# Residue changes in an antibody Fv designed against a DUF5678 protein

The target was a bacterial DUF5678 domain-containing protein: MKRENQEKIISLLLSGKHPKAKQFAGRHVAVVNKEVLPLKEGEDAVIQIDKLEKKYGKTPIIIFVPRQDISYILILCPK

The starting Fv, with heavy (HC) and light (LC) chains each numbered sequentially, was: VH: QVQLTESGPGLVAPSQSLSITCTVSGFSLSSSFIHWVRQPPGKGLEWLVVITNSGSAAYNSALKSRLSISKDNSKSQVFLKMNSLQTDDTAMYYCAREDDKDYWGQGTTLTVSS VL: DIELTQSPATLSVTPGDSVSLSCRASQSVDNNLHWYQQKSHESPRLLIKYATNLDSGIPSRFSGSGSGTDFTLSINSVETEDFGMYFCQQDDKIPYTFGGGTKLEIK

Modelled complex:
């Protein structure tokens, strides 16, 4: 259940359909359950991740939210 | 009951090192963040360092070159070391738990005097 | 570093008065602002966490408000045990910092 919510939120962020996708475009975010937070820098990110792990009992997923005004065609890789 | 107790040397000469221990009871260090904070006599509070439940640490950048923190979860102890002491390091040193209910030790006084 | 500026430096009041203490951050700390009380020769005591949340066991005459850069601790009807120092503290960005404090003293 919680894993499915994360996967949906990540999919929406990567596709630009999440309400926060424009806000976080070009940035890394931490996703855990339904919470989406901008990833802090340096030591603050380490503390941030540990706090989220303590709060939710699992490691947040770190993703990069694509910029909507940049073409990614030249960087596509077959998966 | 949750308790934190600091212990340290009391009086130290300049240029020497501080080693102080926070001994905790009533909770597990493996599930807690522990901070060190100091307060010079008659002055405000200065945050020094945090050690997380996983053992990660983050230091006040002004003091980072002189500080190290570690812990032993099985002994319920957190250790703070500070090198190259000067007289302006004279302060009360506290350990504090970050949790839903924030707990502080009673503090241990360090005096740095020649 | 995020500076926390507390004002006024001293409040002289009579028991029964209501007061407000200000804390201003040099940049936004969202709601990551906490209030502590420190009486003479004692460790700090948490009063308010996350700007507005009263800590367990703290009297309801204490309340907190604000977000971002401007924060207020309010005490309705000051009691004699409330005299002492009050500090705000941010844990939004390392290094975590404390304000310089407001001394609440009897007039």

Binding was never measured, and every structure and outcome described here is a computational prediction.

## The HC loops along the target helix

Round 1 changed HC phenylalanine 33 to tryptophan and HC asparagine 53 to tyrosine, and the modelled interface deteriorated sharply. HC Phe33 had rested against target Asp50, Lys51 and Lys54, while HC Asn53 only grazed target Asp50. The variant could not be placed reliably on the target. The larger rings may have crowded the helix, although neither change was tested alone.

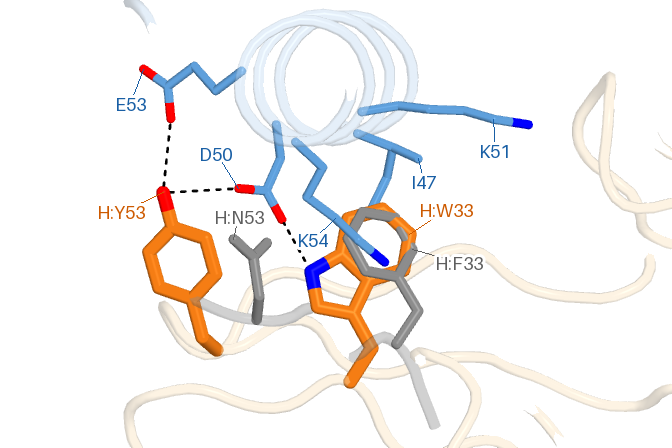
HC phenylalanine 33 to tryptophan and asparagine 53 to tyrosine, with old side chains in gray, new ones in orange, and target residues including Asp50, Lys51 and Lys54 in blue. Dashes in these pictures mark polar contacts in a single prediction; the description keeps to bonds found in a majority of the models.

In round 2, HC alanine 58 to glycine left the modelled interface essentially unchanged. Alanine had lain against target Glu43 and Ile47, which glycine scarcely reached, so its methyl group appeared dispensable. The starting design was retained.

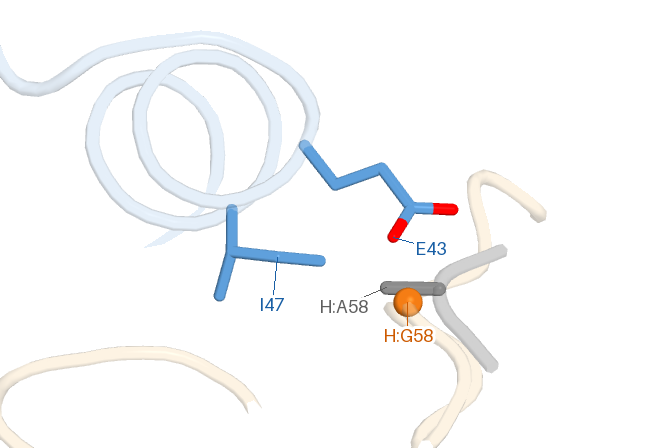
HC alanine 58 to glycine, beside target Glu43 and Ile47.

Round 3, HC serine 54 to lysine, was computed to be favorable. Serine had hydrogen-bonded to target Asp50. The longer lysine lay along that residue and reached target Glu53 to form a salt bridge, a plausible source of the gain. Elsewhere, HC Val50 met target Ile47, and HC Glu98 lost its backbone hydrogen bond to target Lys54. This variant became the best design so far and the basis for the next changes.

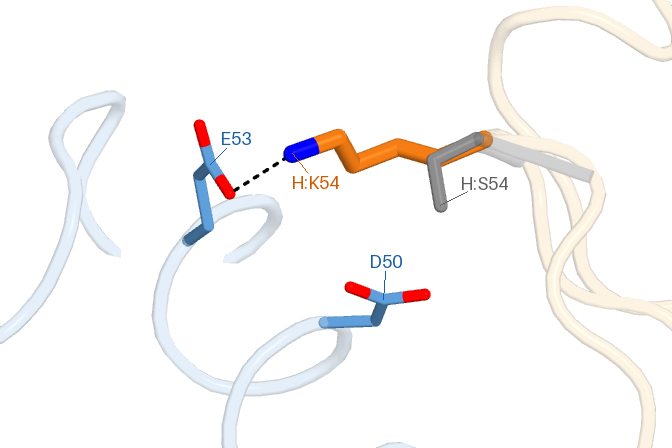
HC serine 54 to lysine, with target Asp50 and Glu53.

Round 4 combined HC glutamate 98 to arginine with HC aspartate 99 to glutamine and was computed to be strongly unfavorable. These CDR-H3 acids had formed salt bridges with target Lys51 and Lys54, respectively. No dependable binding orientation emerged, probably because the pair removed complementary charge and set a cation near the lysines.

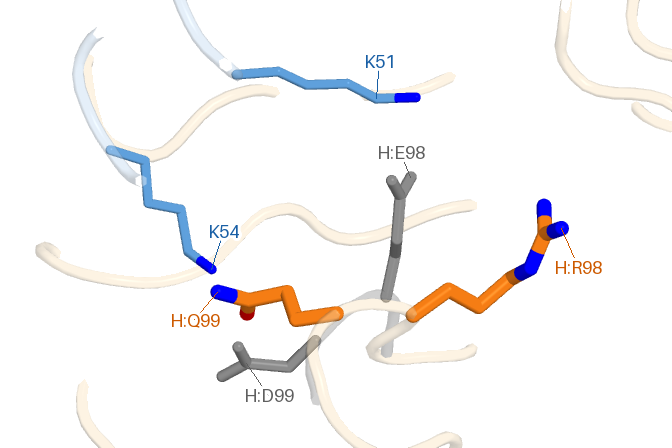
HC glutamate 98 to arginine and aspartate 99 to glutamine, overlaid on the earlier design's pose with target Lys51 and Lys54.

With HC threonine 52 to leucine and LC lysine 93 to glutamate in round 5, the modelled interface deteriorated. Leucine touched target Ile47 and Asp50 but could not supply threonine's hydrogen bond to Asp50, and HC Val50 and Lys54 lost their packing. LC residue 93 only brushed target Asp44 in either form, making the HC change the likelier, though unproven, cause.

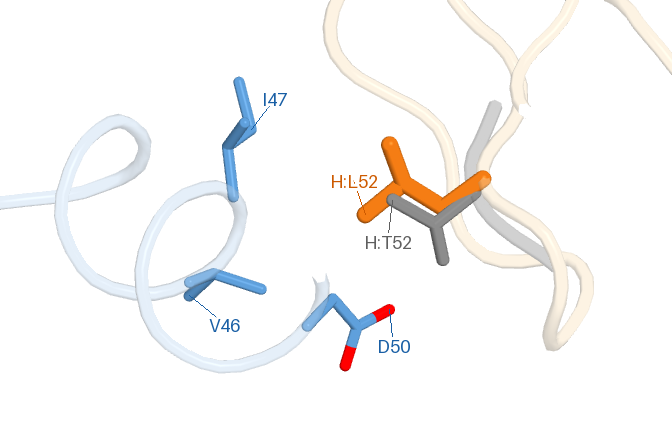
HC threonine 52 to leucine, near target Val46, Ile47 and Asp50.

Round 6 changed HC phenylalanine 33 to aspartate, which was computed to be highly unfavorable. The ring had covered target Asp50, Lys51 and Lys54, and without it the complex could not be modelled with confidence. Despite the nearby lysines, this position seemed to need nonpolar surface against their aliphatic stems, and an acid may also have repelled target Asp50.

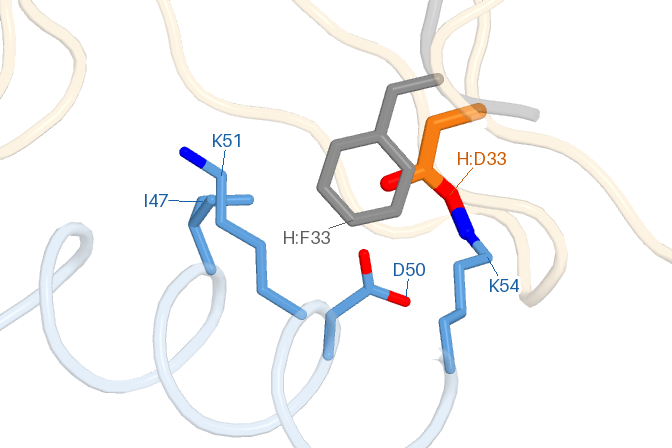
HC phenylalanine 33 to aspartate, with target Ile47, Asp50, Lys51 and Lys54.

In round 7, HC phenylalanine 33 to methionine accompanied HC glutamate 98 to aspartate, and the modelled interface deteriorated markedly. Methionine kept contact with target Asp50 and Lys51 but exchanged target Lys54 for Ile47. The shorter acid still paired with target Lys51. However, HC Thr52 lost its hydrogen bond to target Asp50 and HC Lys54 lost its packing, suggesting that the pair shifted how CDR-H2 sat on the helix.

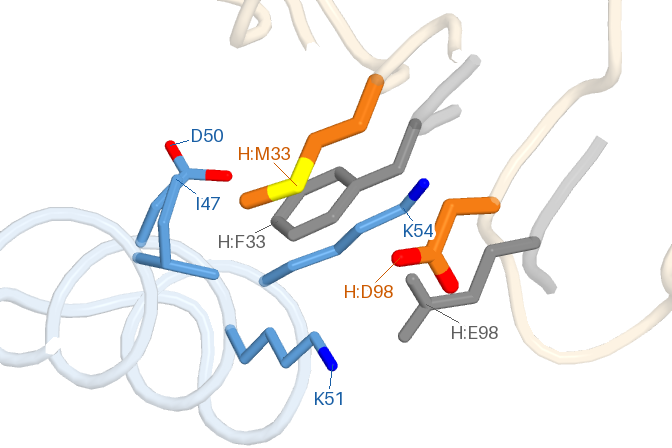
HC phenylalanine 33 to methionine and glutamate 98 to aspartate, with target Ile47, Asp50, Lys51 and Lys54.

## CDR-L3 and the neighboring HC loops

Round 8 paired HC phenylalanine 33 to tryptophan with LC tyrosine 96 to proline and was computed to be very unfavorable. HC Phe33 had lain against the helix and LC Tyr96 had lightly touched target Asp44 and Ile47, but the variant's placement was uncertain. Tryptophan's bulk, proline's constraint on the loop backbone, or both could have been responsible.

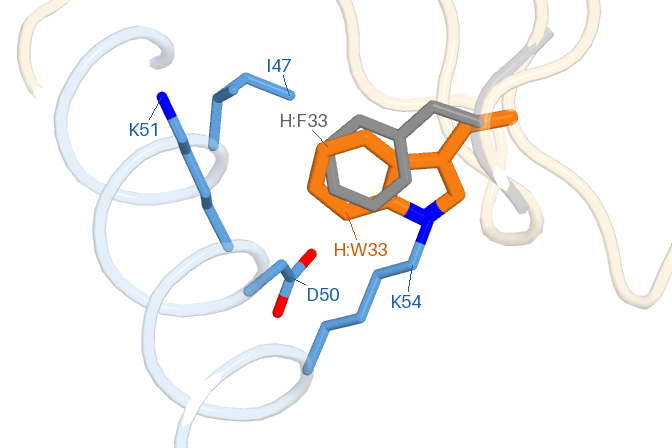
HC phenylalanine 33 to tryptophan, near target Ile47, Asp50, Lys51 and Lys54.

HC serine 31 to glutamate, in round 9, was computed to be about neutral and was not kept. Both residues only skimmed target Lys54, so the added charge produced no salt bridge.

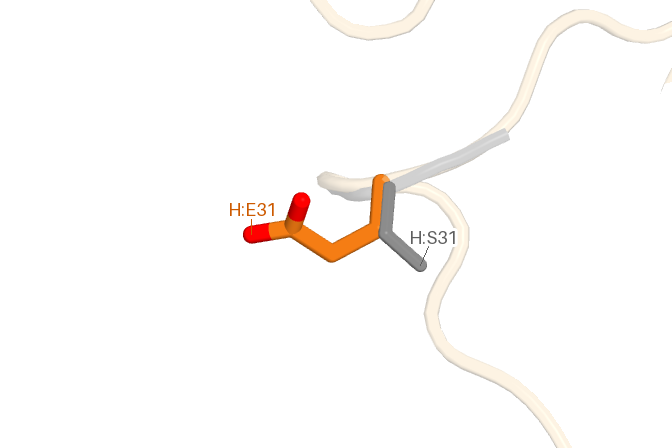
HC serine 31 to glutamate, with no target residue close enough to be drawn.

When round 10 changed LC tyrosine 96 to histidine, the modelled interface deteriorated. Tyrosine's marginal contact with target Asp44 and Ile47 gave way to no consistent contact. LC Asp92 also lost its salt bridge to target Lys40, and LC Ile94 its packing against target Glu43. The larger ring may therefore have helped to position the rest of CDR-L3.

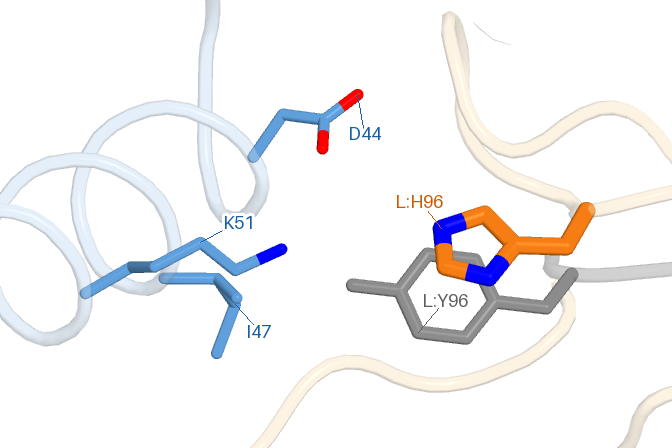
LC tyrosine 96 to histidine, with target Asp44, Ile47 and Lys51.

Round 11 introduced HC threonine 52 to arginine and LC aspartate 92 to glutamate, and the modelled interface deteriorated severely. Arginine replaced threonine's hydrogen bond to target Asp50 with a salt bridge, but HC Phe33, Val50 and Lys54 each lost some packing. LC Glu92 kept neither the salt bridge nor the backbone hydrogen bond to target Lys40. Suitable charges apparently could not make up for a poorer fit of one or both longer side chains.

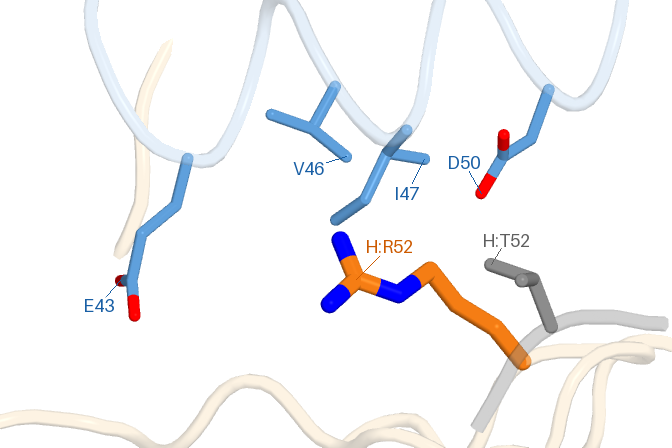
HC threonine 52 to arginine, with target Glu43, Val46, Ile47 and Asp50.

In round 12, HC phenylalanine 33 to leucine with HC asparagine 53 to threonine made no appreciable difference to the computed outcome. Leucine packed only against target Lys51, whereas HC Thr53 turned a glancing contact with target Asp50 into packing and both backbone and side-chain hydrogen bonds. HC Thr52 lost its own bond to that aspartate. Gains and losses seemed to cancel, and the pair was not adopted.

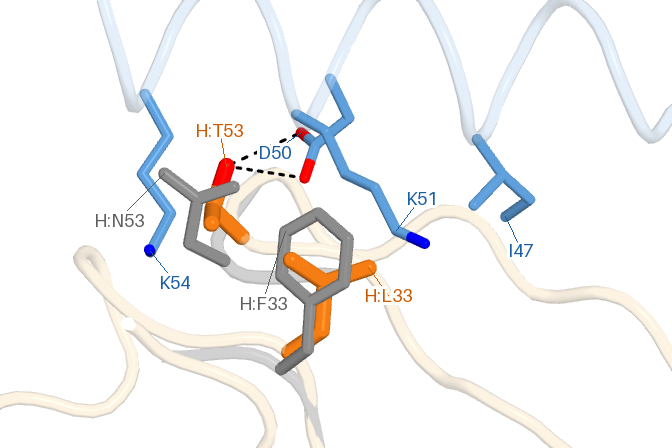
HC phenylalanine 33 to leucine and asparagine 53 to threonine, with target Ile47, Asp50, Lys51 and Lys54.

Round 13, HC valine 50 to glycine with LC tyrosine 96 to lysine, was computed to be strongly unfavorable. Valine had packed against target Ile47, with tyrosine at that residue's edge, and the variant yielded no trustworthy complex. Both changes plausibly stripped nonpolar cover from this hydrophobic side chain.

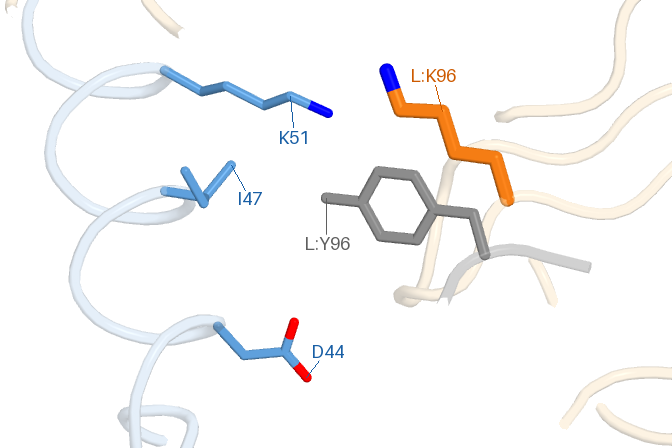
LC tyrosine 96 to lysine, near target Asp44, Ile47 and Lys51.

Round 14 made the change of HC phenylalanine 33 to leucine alone, and the modelled interface deteriorated. Leucine reached target Lys51 and Lys54 but no longer Asp50, consistent with a smaller side chain covering less of the helix. By comparison, HC Thr53 had probably offset this cost in round 12.

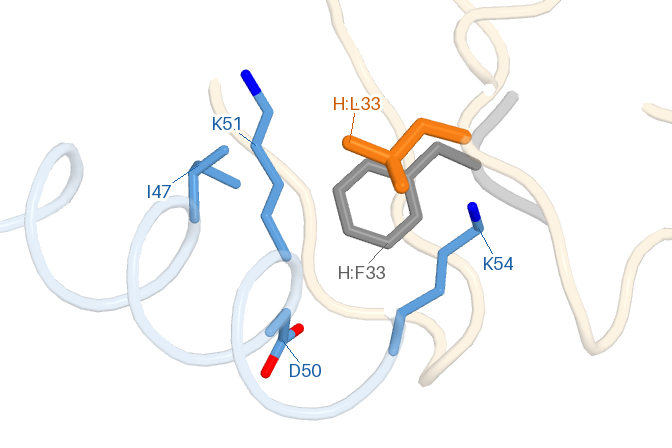
HC phenylalanine 33 to leucine, with target Ile47, Asp50, Lys51 and Lys54.

## CDR-H2 and the surrounding HC and LC positions

Round 15 changed HC serine 56 to asparagine and HC alanine 58 to glycine, and the modelled interface improved. Asparagine preserved serine's hydrogen bond to target Asp50 and added packing against target Val46. Glycine loosened contact with target Glu43 and Ile47, while the adjacent HC Tyr59 gained a backbone hydrogen bond to target Glu43. Glycine's neutrality in round 2 pointed toward asparagine or the combination, but asparagine was never tested alone. Both changes joined HC Lys54 in the best design so far.

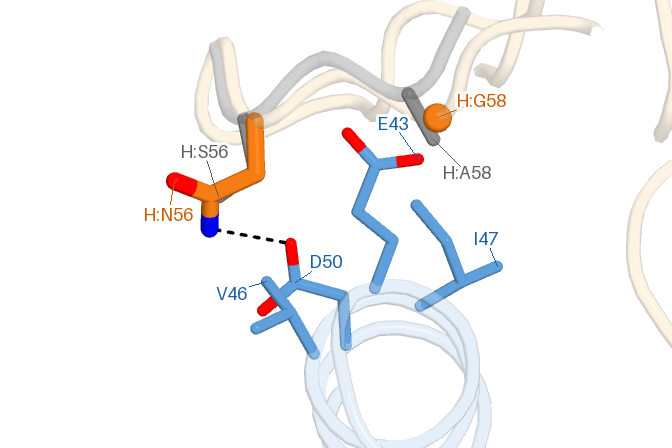
HC serine 56 to asparagine and alanine 58 to glycine, with target Glu43, Val46, Ile47 and Asp50.

In round 16, HC phenylalanine 33 to tyrosine with HC tyrosine 59 to phenylalanine was computed to be unfavorable. HC Tyr33 still lay against target Asp50 and Lys51 and added hydrogen bonds to the backbone of target Ile47 and Lys51. HC Phe59 kept the backbone bond to target Glu43. These contacts did not explain the decline.

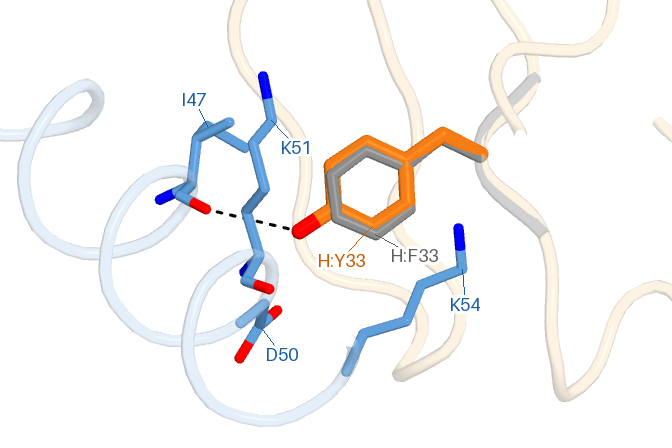
HC phenylalanine 33 to tyrosine, with target Ile47, Asp50, Lys51 and Lys54.

After LC aspartate 30 to glycine in round 17, the modelled interface stayed much the same. Neither residue made lasting contact with the target from this CDR-L1 position, and the change was dropped.

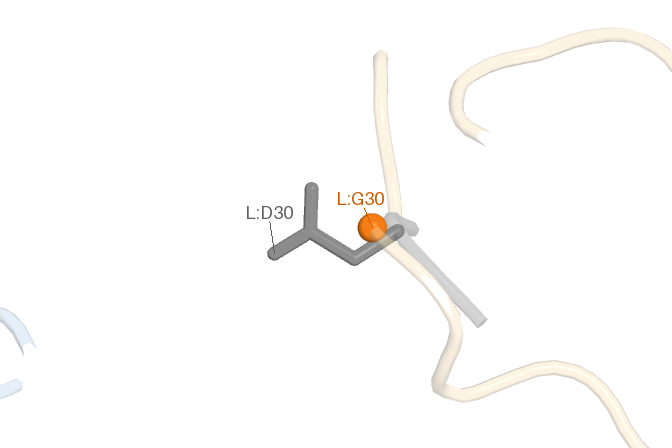
LC aspartate 30 to glycine, with no target residue near enough to be shown.

Round 18 combined HC threonine 52 to glutamate with HC glutamate 98 to aspartate and was computed to be highly unfavorable. HC Glu52 placed a negative charge beside target Asp50, where threonine had made a hydrogen bond, and HC Val50, Lys54 and Asn56 lost packing. HC Asp98 retained the salt bridge to target Lys51. Repulsion was a likely contributor, although the shorter acid, also present in round 7, may have shared the cost.

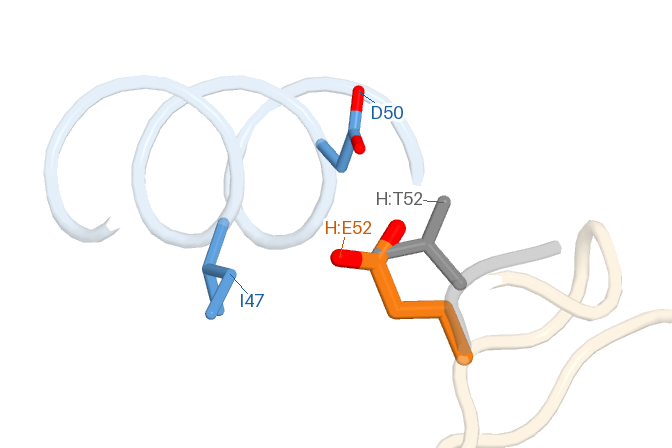
HC threonine 52 to glutamate, beside target Ile47 and Asp50.

## The interface as a whole

The best design overall came from round 15 and carried HC serine 54 to lysine, serine 56 to asparagine and alanine 58 to glycine. Its modelled interface was greatly improved over the start and was predicted with moderate confidence.

Its sequence was: VH: QVQLTESGPGLVAPSQSLSITCTVSGFSLSSSFIHWVRQPPGKGLEWLVVITNKGNAGYNSALKSRLSISKDNSKSQVFLKMNSLQTDDTAMYYCAREDDKDYWGQGTTLTVSS VL: DIELTQSPATLSVTPGDSVSLSCRASQSVDNNLHWYQQKSHESPRLLIKYATNLDSGIPSRFSGSGSGTDFTLSINSVETEDFGMYFCQQDDKIPYTFGGGTKLEIK

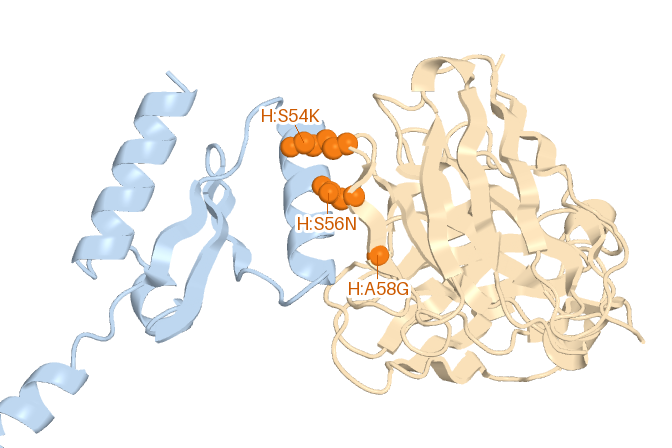
The final complex, with the target in pale blue, the binder in pale orange and side chains that differ from the start as orange spheres.

The predictions favored a binder that matched the target's charges while covering the nonpolar parts of its helix. Around target Asp50, this meant compact hydrogen-bond donors at HC Thr52 and Asn56, the latter also reaching target Val46. Basic HC Lys54 and framework HC Lys64 paired with target Glu53 and Glu43, respectively. Acids faced the target's lysines: HC Glu98 and LC Asp91 at Lys51, HC Asp99 at Lys54, and LC Asp92 at Lys40. Packing came from HC Phe33 over target Asp50 and Lys51, HC Val50 against target Ile47, and LC Ile94 along target Glu43 and Asp44, with LC Tyr96 apparently in support.

The predictions disfavored aspartate or leucine as lone changes at HC 33, and histidine at LC 96. With less certain attribution, because the changes came in pairs, they also disfavored tryptophan, methionine or tyrosine at HC 33, longer side chains at HC 52, removal of the CDR-H3 acids, altered acid length at HC 98 or LC 92, and loss of nonpolar cover around target Ile47.